# Reading a nanobody interface, one substitution at a time

The surface covered here is a patchwork: stretches of helix carrying lysine, glutamate and isoleucine, bordered by loops rich in proline and glycine. It belongs to a bacterial 6-carboxy-5,6,7,8-tetrahydropterin synthase, and the binder is a nanobody.

Target sequence: MLLLTKKTRFCCSHTLRKKEWNDQKNFEVFGQCSNLHGHNYILEVTVRGDINDESGMIINLNTVGKIVNEKIVNVIDHTNLNTDIPAFTDRVPTLENMVMVFWDWLEQALPPGTLAKLTLYETENNKIEYTKE

Starting nanobody: QVQLQESGGGLVQAGGSLRLSCAASAALSSFEWIGWYRQAPGKERAAAAAAINGGGFYAADSVKGRFTISRDNAKNTVYLQMNSLKPEDTAVYYCAALVVRGGITRYWGQGTQVTVSS

Predicted structure:
């Protein structure tokens, strides 16, 4: 089975906090991440499909790139997730929640069933992978 | 605005075949993809098949080998040929298409019911 991956980058800031918790509880759970901070993220979008016999492609990577830019990069880049992005108004913008929100956004825009995996790095040392098998 | 019109749904016995059509009000080349979702009662919408502009076709694992997607560019129509139908294929089938033009817009048809009896 062939998998095709498009890598992209963006930066944004966030605070890991629950509105229902006081400062002490938020610091106990999230530590220093309860303060405003940001990351230079790397997102890898992995798609699957059959090769078109005429073109030799599963999908044109330019199409994947357009979709990722419109759904994620142009929306998120240089923003504060907590204040600027409605999906994170009542959802703590953890790496886990970010990747699941991105999955929902991309699944709605990529060709039906072709989204195979997302990998989201917040640093070179920290990543999350998400699949929906 | 783009309009998608499904047809070809109905009642069929298990093991039978149906061919769904999705007629688009625009040239198929204007879509990044056009394809099919299905939604059984009480279930989430699920991908069935897609035709990708400039690319290949995709069929979900649950229907691979049984469903075939094709297109007629002259008629702006995408077809879903559904063979060896099973009761679990019973669903409303929706045609959908995506345009990227200064933003992303996904268009939906009204849906067509497919019912597979045992």
């Amino acid at each position: 089975m062939l998998l095709l991956t498009k890598k992209t980058r963006f930066c944004c800031s966030h605070t890991l906090r629950k509105k229902e918790w006081n400062d002490q509880k938020n610091f106990e759970v999230f530590g220093q991440c309860s303060n405003l901070h940001g990351h230079n993220y790397i997102l890898e979008v992995t798609v699957r499909g059959d090769i078109n016999d005429e073109s030799g492609m599963i999908i044109n990577l330019n199409t994947v790139g357009k979709i990722v830019n419109e759904k994620i990069v142009n929306v998120i880049d240089h923003t504060n997730l907590n204040t600027d992005i409605p999906a994170f108004t009542d959802r703590v913008p953890t790496l886990e929640n970010m990747v699941m929100v991105f999955w929902d956004w991309l699944e709605q825009a990529l060709p039906p069933g072709t989204l195979a995996k997302l990998t989201l790095y917040e640093t070179e040392n920290n990543k999350i992978e998400y699949t929906k098998e | 605005q783009v309009q998608l019109q499904e047809s070809g749904g109905g009642l069929v016995q298990a093991g039978g075949s149906l061919r769904l059509s999705c007629a688009a009000s625009a040239a198929l080349s204007s879509f990044e993809w056009i394809g099919w979702y299905r939604q059984a009662p009480g279930k989430e919408r699920a991908a069935a098949a897609a035709a990708i502009n400039g690319g290949g076709f995709y069929a979900a694992d649950s229907v691979k080998g049984r469903f075939t997607i094709s297109r007629d560019n002259a008629k702006n129509t995408v077809y879903l040929q559904m063979n060896s139908l099973k009761p679990e294929d019973t669903a409303v089938y929706y045609c959908a298409a995506l345009v990227v033009r200064g933003g992303i817009t996904r268009y939906w048809g009204q849906g067509t019911q497919v019912t597979v009896s045992s």

Residues are numbered sequentially along each chain as shown, not by an antibody scheme. The structures and the binding outcomes below all come from computer prediction; none has been measured.

In the starting model, the nanobody's CDR1 and CDR3 meet the target's helices around Thr63 to Lys71 and Glu107 to Ala109. CDR2 lies along the target's loops, near Arg48 to Ile59 and Pro111 to Thr114. Each trial changes the template, meaning the best-ranked design so far, and a variant replaces it only by ranking better.

## Trial 1: position 33

What happens when tryptophan 33 to phenylalanine is made in the nanobody's CDR1?

The variant ranks worse, so the template stays. In the template, Trp33 hydrogen-bonds through its side chain to the backbone of the target's Ala109 and lies against the target's Ala109, Leu110, Pro111 and Pro112. With Phe33 the model settles on no reliable interface. A likely reason is that phenylalanine stays aromatic but cannot make the side-chain hydrogen bond.

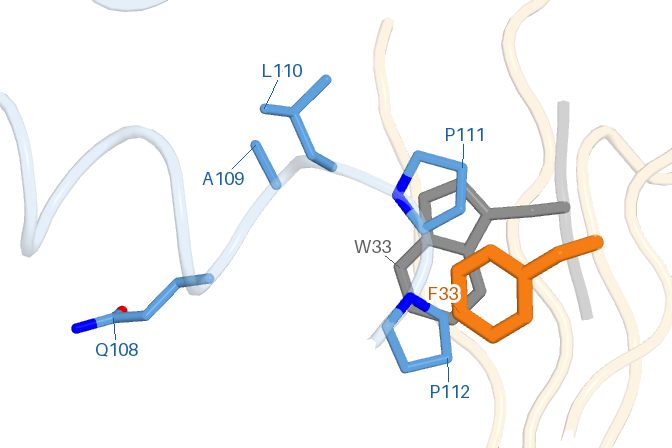
Tryptophan 33 to phenylalanine, with the old side chain in gray, the new one in orange and the target's Gln108, Ala109, Leu110, Pro111 and Pro112 in blue. Throughout, dashed lines are the polar contacts of just the one model drawn; the description keeps to bonds found in a majority of the models.

## Trial 2: position 56

How does CDR2 respond to glycine 56 to lysine?

The predicted effect is strongly negative, and the template is unchanged. Gly56 pairs backbone to backbone with the target's Ile58. For the lysine variant, the model offers no placement it trusts. Perhaps a long, charged side chain does not fit where glycine had none.

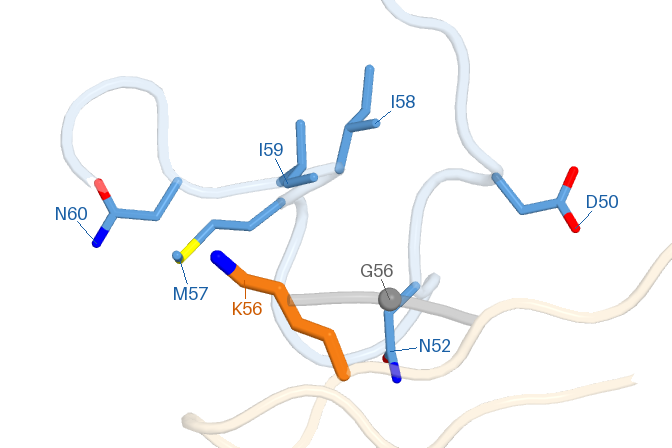
Glycine 56 to lysine, shown with the target's Asp50, Asn52, Met57, Ile58, Ile59 and Asn60.

## Trial 3: position 52

Can CDR2 take isoleucine 52 to tyrosine?

This substitution is predicted to bind far worse, and the template remains as it was. Ile52 rests on the target's Ile59 and Pro111, a greasy contact between nonpolar side chains. Tyr52 leaves the model without a dependable pose, possibly because the larger, partly polar ring is a poor replacement in this spot.

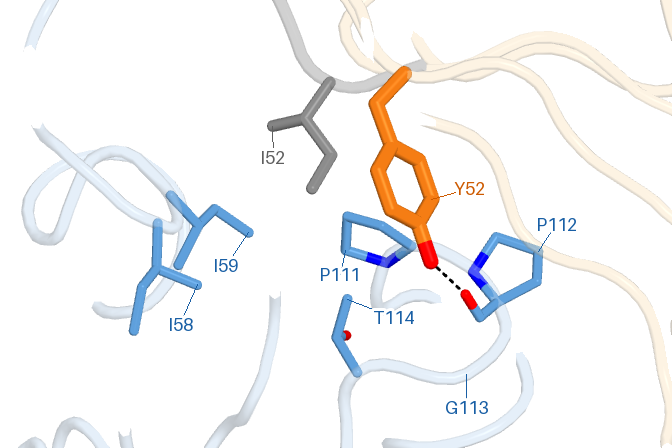
Isoleucine 52 to tyrosine, near the target's Ile58, Ile59, Pro111, Pro112, Gly113 and Thr114.

## Trial 4: positions 54, 104 and 106

What do three substitutions do together: glycine 54 to aspartate in CDR2, with isoleucine 104 to valine and arginine 106 to threonine in CDR3?

The trio ranks better and becomes the new template. Asp54 keeps the backbone hydrogen bond to the target's Ser55. Val104 still packs against the target's Ile67, Glu70 and Lys71, gives up Ala109, and adds a backbone hydrogen bond to Lys71. Thr106 keeps the side-chain hydrogen bond to the backbone of the target's Gln108 but not the packing there. Elsewhere, the nanobody's Tyr37 now bonds to the backbone of the target's Glu107, and its Glu44 forms a salt bridge with the target's Lys132. The added polar contacts may help, but the trial cannot say which substitution matters.

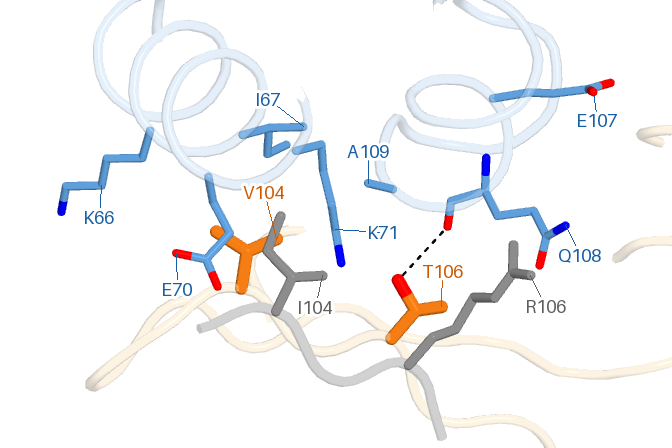
Isoleucine 104 to valine and arginine 106 to threonine, with the target's Lys66, Ile67, Glu70, Lys71, Glu107, Gln108 and Ala109.

## Trial 5: position 57

Does the end of CDR2 tolerate phenylalanine 57 to threonine?

The substitution is predicted to be deleterious, and the template holds. Yet the listed contact is the same before and after: residue 57 pairs backbone to backbone with the target's Asp50. The contacts therefore do not explain the loss.

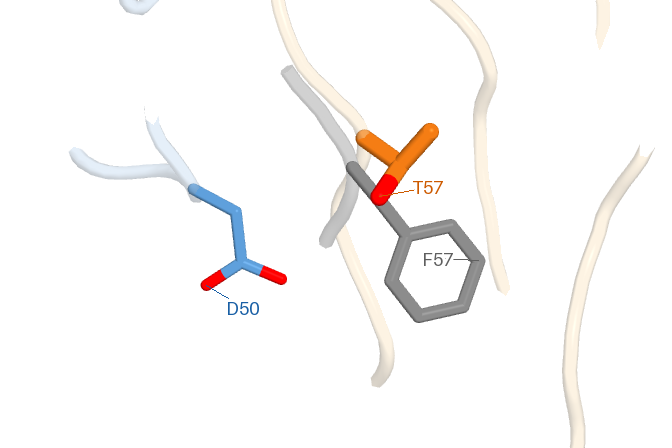
Phenylalanine 57 to threonine, beside the target's Asp50.

## Trial 6: position 52

What if the change in CDR2 is isoleucine 52 to methionine, which stays nonpolar?

The variant ranks lower, and the template is kept. Met52 still touches the target's Pro111 but no longer its Ile59. Nearby, the nanobody's Ala50 loses Pro111, Gly55 loses its backbone bond to the target's Asn52, and Asp54 trades Ser55 for Asn52. Methionine's longer, unbranched chain probably fills this spot less well than isoleucine.

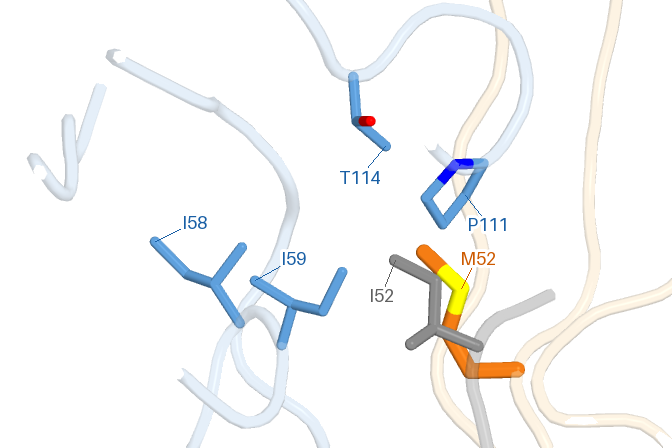
Isoleucine 52 to methionine, with the target's Ile58, Ile59, Pro111 and Thr114.

## Trial 7: positions 55, 58 and 106

How does the template fare with glycine 55 to histidine and tyrosine 58 to phenylalanine in CDR2, plus threonine 106 to serine in CDR3?

Together they are predicted to bind far worse, so the template stands. His55 keeps the backbone bond to the target's Asn52 and packs on it too. Phe58, lacking tyrosine's hydroxyl, loses the hydrogen bond to the target's Arg48. Ser106 no longer bonds to the target's Gln108 and only grazes Lys71. The whole binder also shifts, and the salt bridge from its Glu44 to the target's Lys132 disappears. Lost polar contacts plausibly contribute, though no single substitution can be blamed.

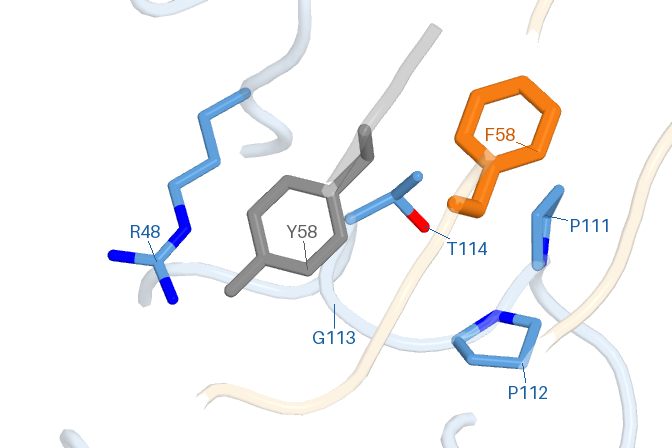
Tyrosine 58 to phenylalanine, near the target's Arg48, Pro111, Pro112, Gly113 and Thr114.

## Trial 8: positions 54, 104 and 106

What follows from aspartate 54 to glutamate in CDR2, with valine 104 to serine and threonine 106 to alanine in CDR3?

The predicted effect is negative and large, leaving the template in place. Before the change, Asp54 bonds to the target's Ser55, Val104 packs on the target's Ile67, Glu70 and Lys71, and Thr106 bonds to the backbone of Gln108. Afterwards the model has no interface worth trusting. Serine is less greasy than valine, and alanine cannot form a side-chain hydrogen bond, so both may hurt; the trio does not separate them.

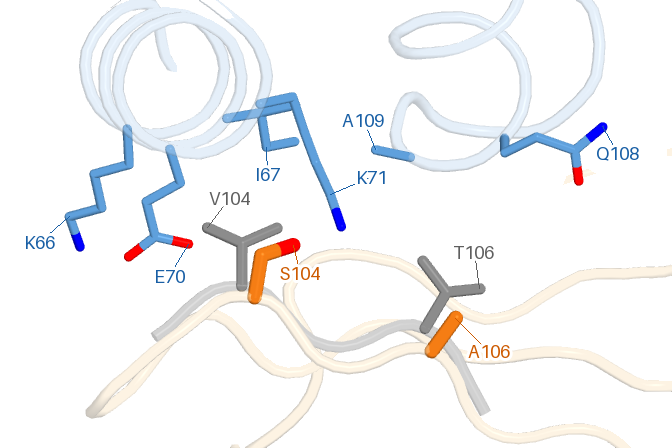
Valine 104 to serine and threonine 106 to alanine, with the target's Lys66, Ile67, Glu70, Lys71, Gln108 and Ala109.

## Trial 9: position 50

Is there room in CDR2 for alanine 50 to methionine?

The variant ranks far worse, and the template carries on. Ala50 sits against the target's Pro111 and Pro112. With Met50, confidence in the predicted pose is lost. The simplest inference is crowding, since methionine is much larger than alanine.

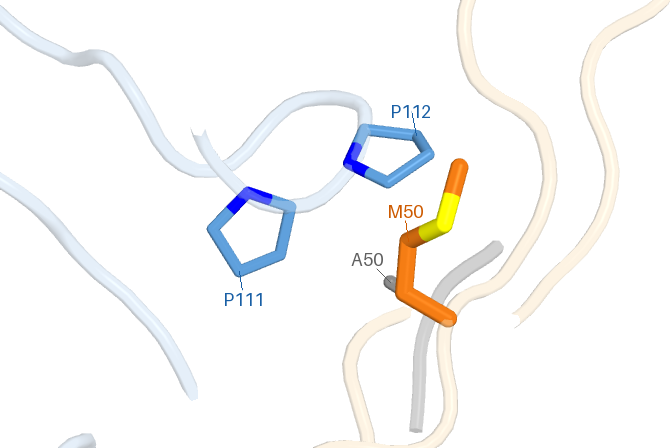
Alanine 50 to methionine, the variant laid onto the earlier design's pose, beside the target's Pro111 and Pro112.

## Trial 10: position 100

What does valine 100 to leucine do in CDR3?

This one ranks higher and becomes the template. Val100 makes only a marginal contact with the target's Lys66, whereas Leu100 packs against the target's Thr63. Leucine is slightly larger and equally nonpolar, which may let it cover more of the helix.

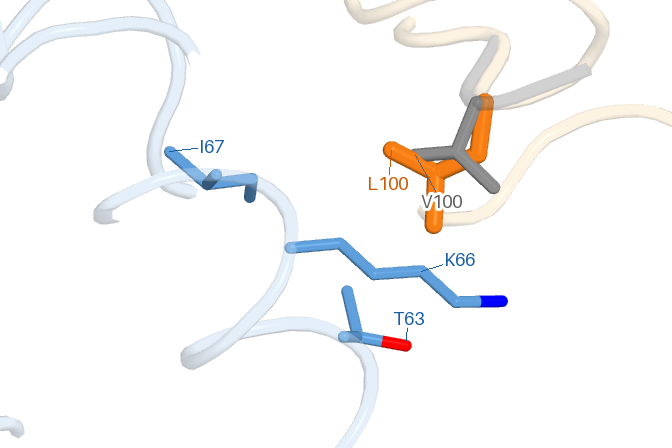
Valine 100 to leucine, with the target's Thr63, Lys66 and Ile67.

## Trial 11: position 33

And tryptophan 33 to valine, back in CDR1?

It is predicted to be strongly deleterious, so the template does not change. Trp33 still has its side-chain bond to the backbone of the target's Ala109 and its packing from Ala109 to Pro112. Val33 yields no credible pose. Valine is smaller, is not aromatic and cannot form that bond, a likely explanation for the large drop.

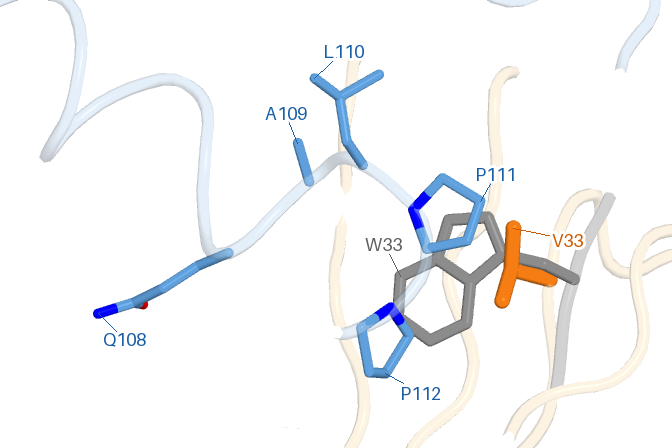
Tryptophan 33 to valine, the variant laid onto the earlier design's pose, near the target's Gln108, Ala109, Leu110, Pro111 and Pro112.

## Trial 12: position 52

Would isoleucine 52 to leucine, a swap of equal size in CDR2, make a difference?

It ranks far lower, and the template is retained. Leu52 keeps the target's Pro111 but loses Ile59. The neighbors change as they do with methionine: Ala50 leaves Pro111, Gly55 drops its bond to Asn52, and Asp54 switches from Ser55 to Asn52. Since size is matched, the shape of the side chain seems to matter here.

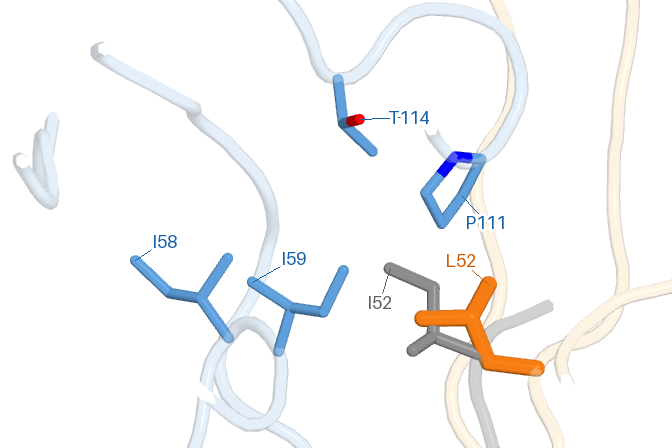
Isoleucine 52 to leucine, with the target's Ile58, Ile59, Pro111 and Thr114.

## Trial 13: positions 31, 104 and 106

What comes of phenylalanine 31 to isoleucine in CDR1 with valine 104 to proline and threonine 106 to arginine in CDR3?

The combination is predicted to bind much worse, and the template is untouched. Residue 31 has no steady target contact either way, and Pro104 retains the contacts of Val104. Arg106 packs on the target's Gln108 but loses the hydrogen bond to its backbone. Further off, the nanobody's Trp33 loses Ala109, Tyr37 loses Glu107 and Ala50 loses Pro111. These losses fit the result, but its source among the three remains open.

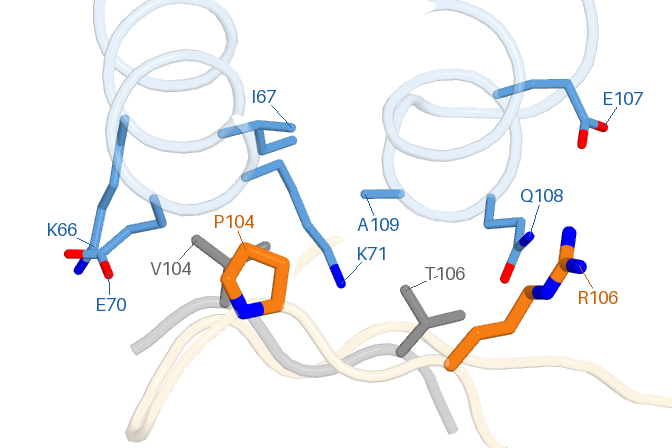
Valine 104 to proline and threonine 106 to arginine, with the target's Lys66, Ile67, Glu70, Lys71, Glu107, Gln108 and Ala109.

## Trial 14: position 58

Can asparagine stand in for CDR2's tyrosine in tyrosine 58 to asparagine?

The variant ranks worse, so the template persists. Tyr58 hydrogen-bonds to the target's Arg48 and packs on Arg48, Pro112, Gly113 and Thr114. Asn58 bonds instead to the backbone of Pro112 and Gly113, and packs only on Gly113 and Thr114. The nanobody's Asp61 gains a salt bridge with Arg48, while CDR3 loses its bonds to Lys71 and Gln108. Asparagine is polar but small, and probably cannot replace the aromatic packing.

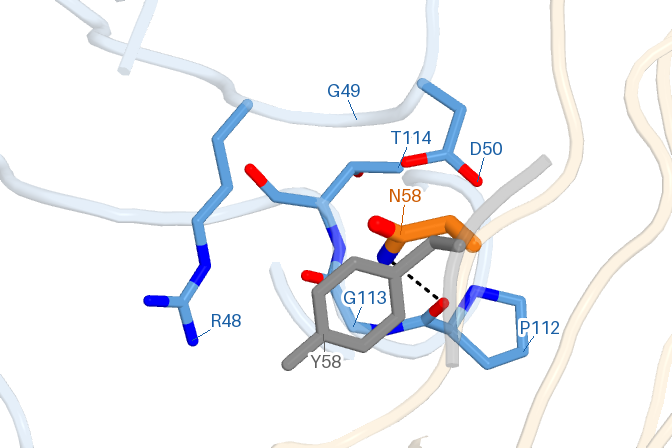
Tyrosine 58 to asparagine, near the target's Arg48, Gly49, Asp50, Pro112, Gly113 and Thr114.

## Trial 15: position 34

What is the effect of isoleucine 34 to threonine in CDR1?

The predicted effect is positive, and the variant becomes the template. Neither side chain has a steady contact with the target, so the interface offers no explanation.

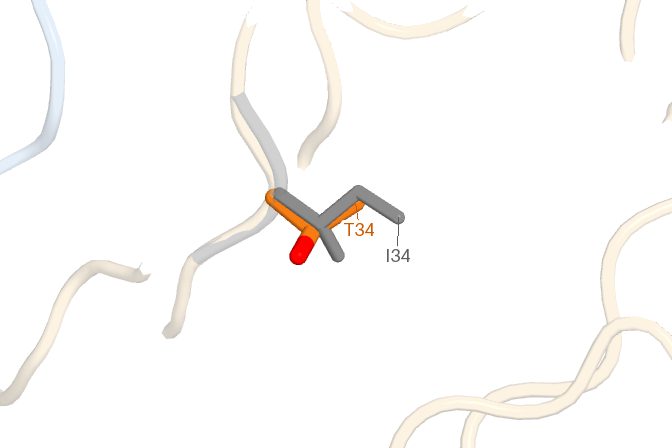
Isoleucine 34 to threonine, with no target residue close enough to be drawn.

## Trial 16: position 31

Does phenylalanine 31 to leucine, also in CDR1, alter the ranking?

It is predicted to be neutral, and the template is kept. Residue 31 touches nothing steadily on the target before or after, which agrees with the absence of a clear effect.

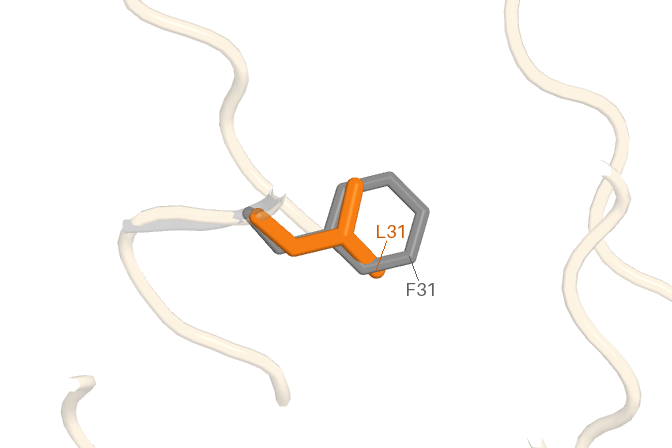
Phenylalanine 31 to leucine, with no target residue close enough to be drawn.

## What this target wants from a binder

The best design is the template from trial 15. It carries Thr34, Asp54, Leu100, Val104 and Thr106, and is predicted to bind far better than the start, with moderate confidence in its interface.

Final nanobody: QVQLQESGGGLVQAGGSLRLSCAASAALSSFEWTGWYRQAPGKERAAAAAAINDGGFYAADSVKGRFTISRDNAKNTVYLQMNSLKPEDTAVYYCAALVLRGGVTTYWGQGTQVTVSS

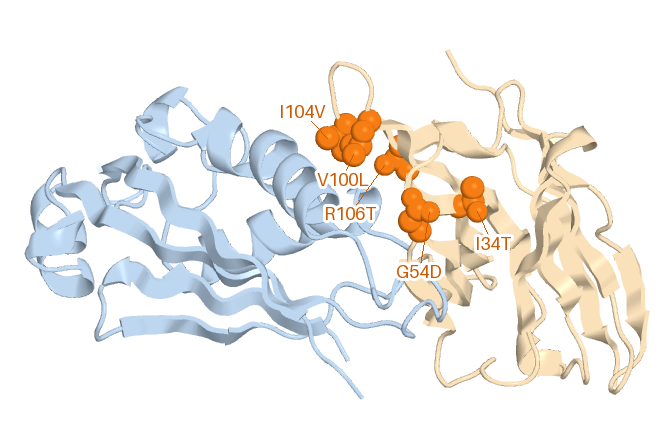
The whole final complex, with the target in pale blue, the binder in pale orange and the side chains that differ from the start as orange spheres.

The predictions favor a tryptophan at binder position 33, where an aromatic ring and a side-chain hydrogen bond meet the target's Ala109 to Pro112. Both phenylalanine and valine rank worse. At position 52 they favor isoleucine against the target's Ile59 and Pro111; tyrosine, methionine and leucine all lose ground.

Small residues suit positions 50 and 56, where methionine and lysine respectively fare far worse. Tyrosine suits position 58, beside the target's Arg48 and the loop at Pro112 to Thr114: asparagine ranks worse there, and phenylalanine appears only in a losing trio. Phenylalanine is preferred to threonine at position 57, for reasons the contacts do not show.

In CDR3, leucine at position 100 is favored over valine, facing the target's Thr63 and Lys66. Valine 104 and threonine 106 belong to the best design, joining nonpolar packing to a hydrogen bond with the target's Gln108. They were only ever changed in groups, as was position 54, so their separate worth is uncertain.

The predictions advise against adding bulk or charge where CDR2 lies close to the target, and against giving up tryptophan 33's hydrogen bond. Position 34 is a reminder that a residue without target contacts can still shift the ranking.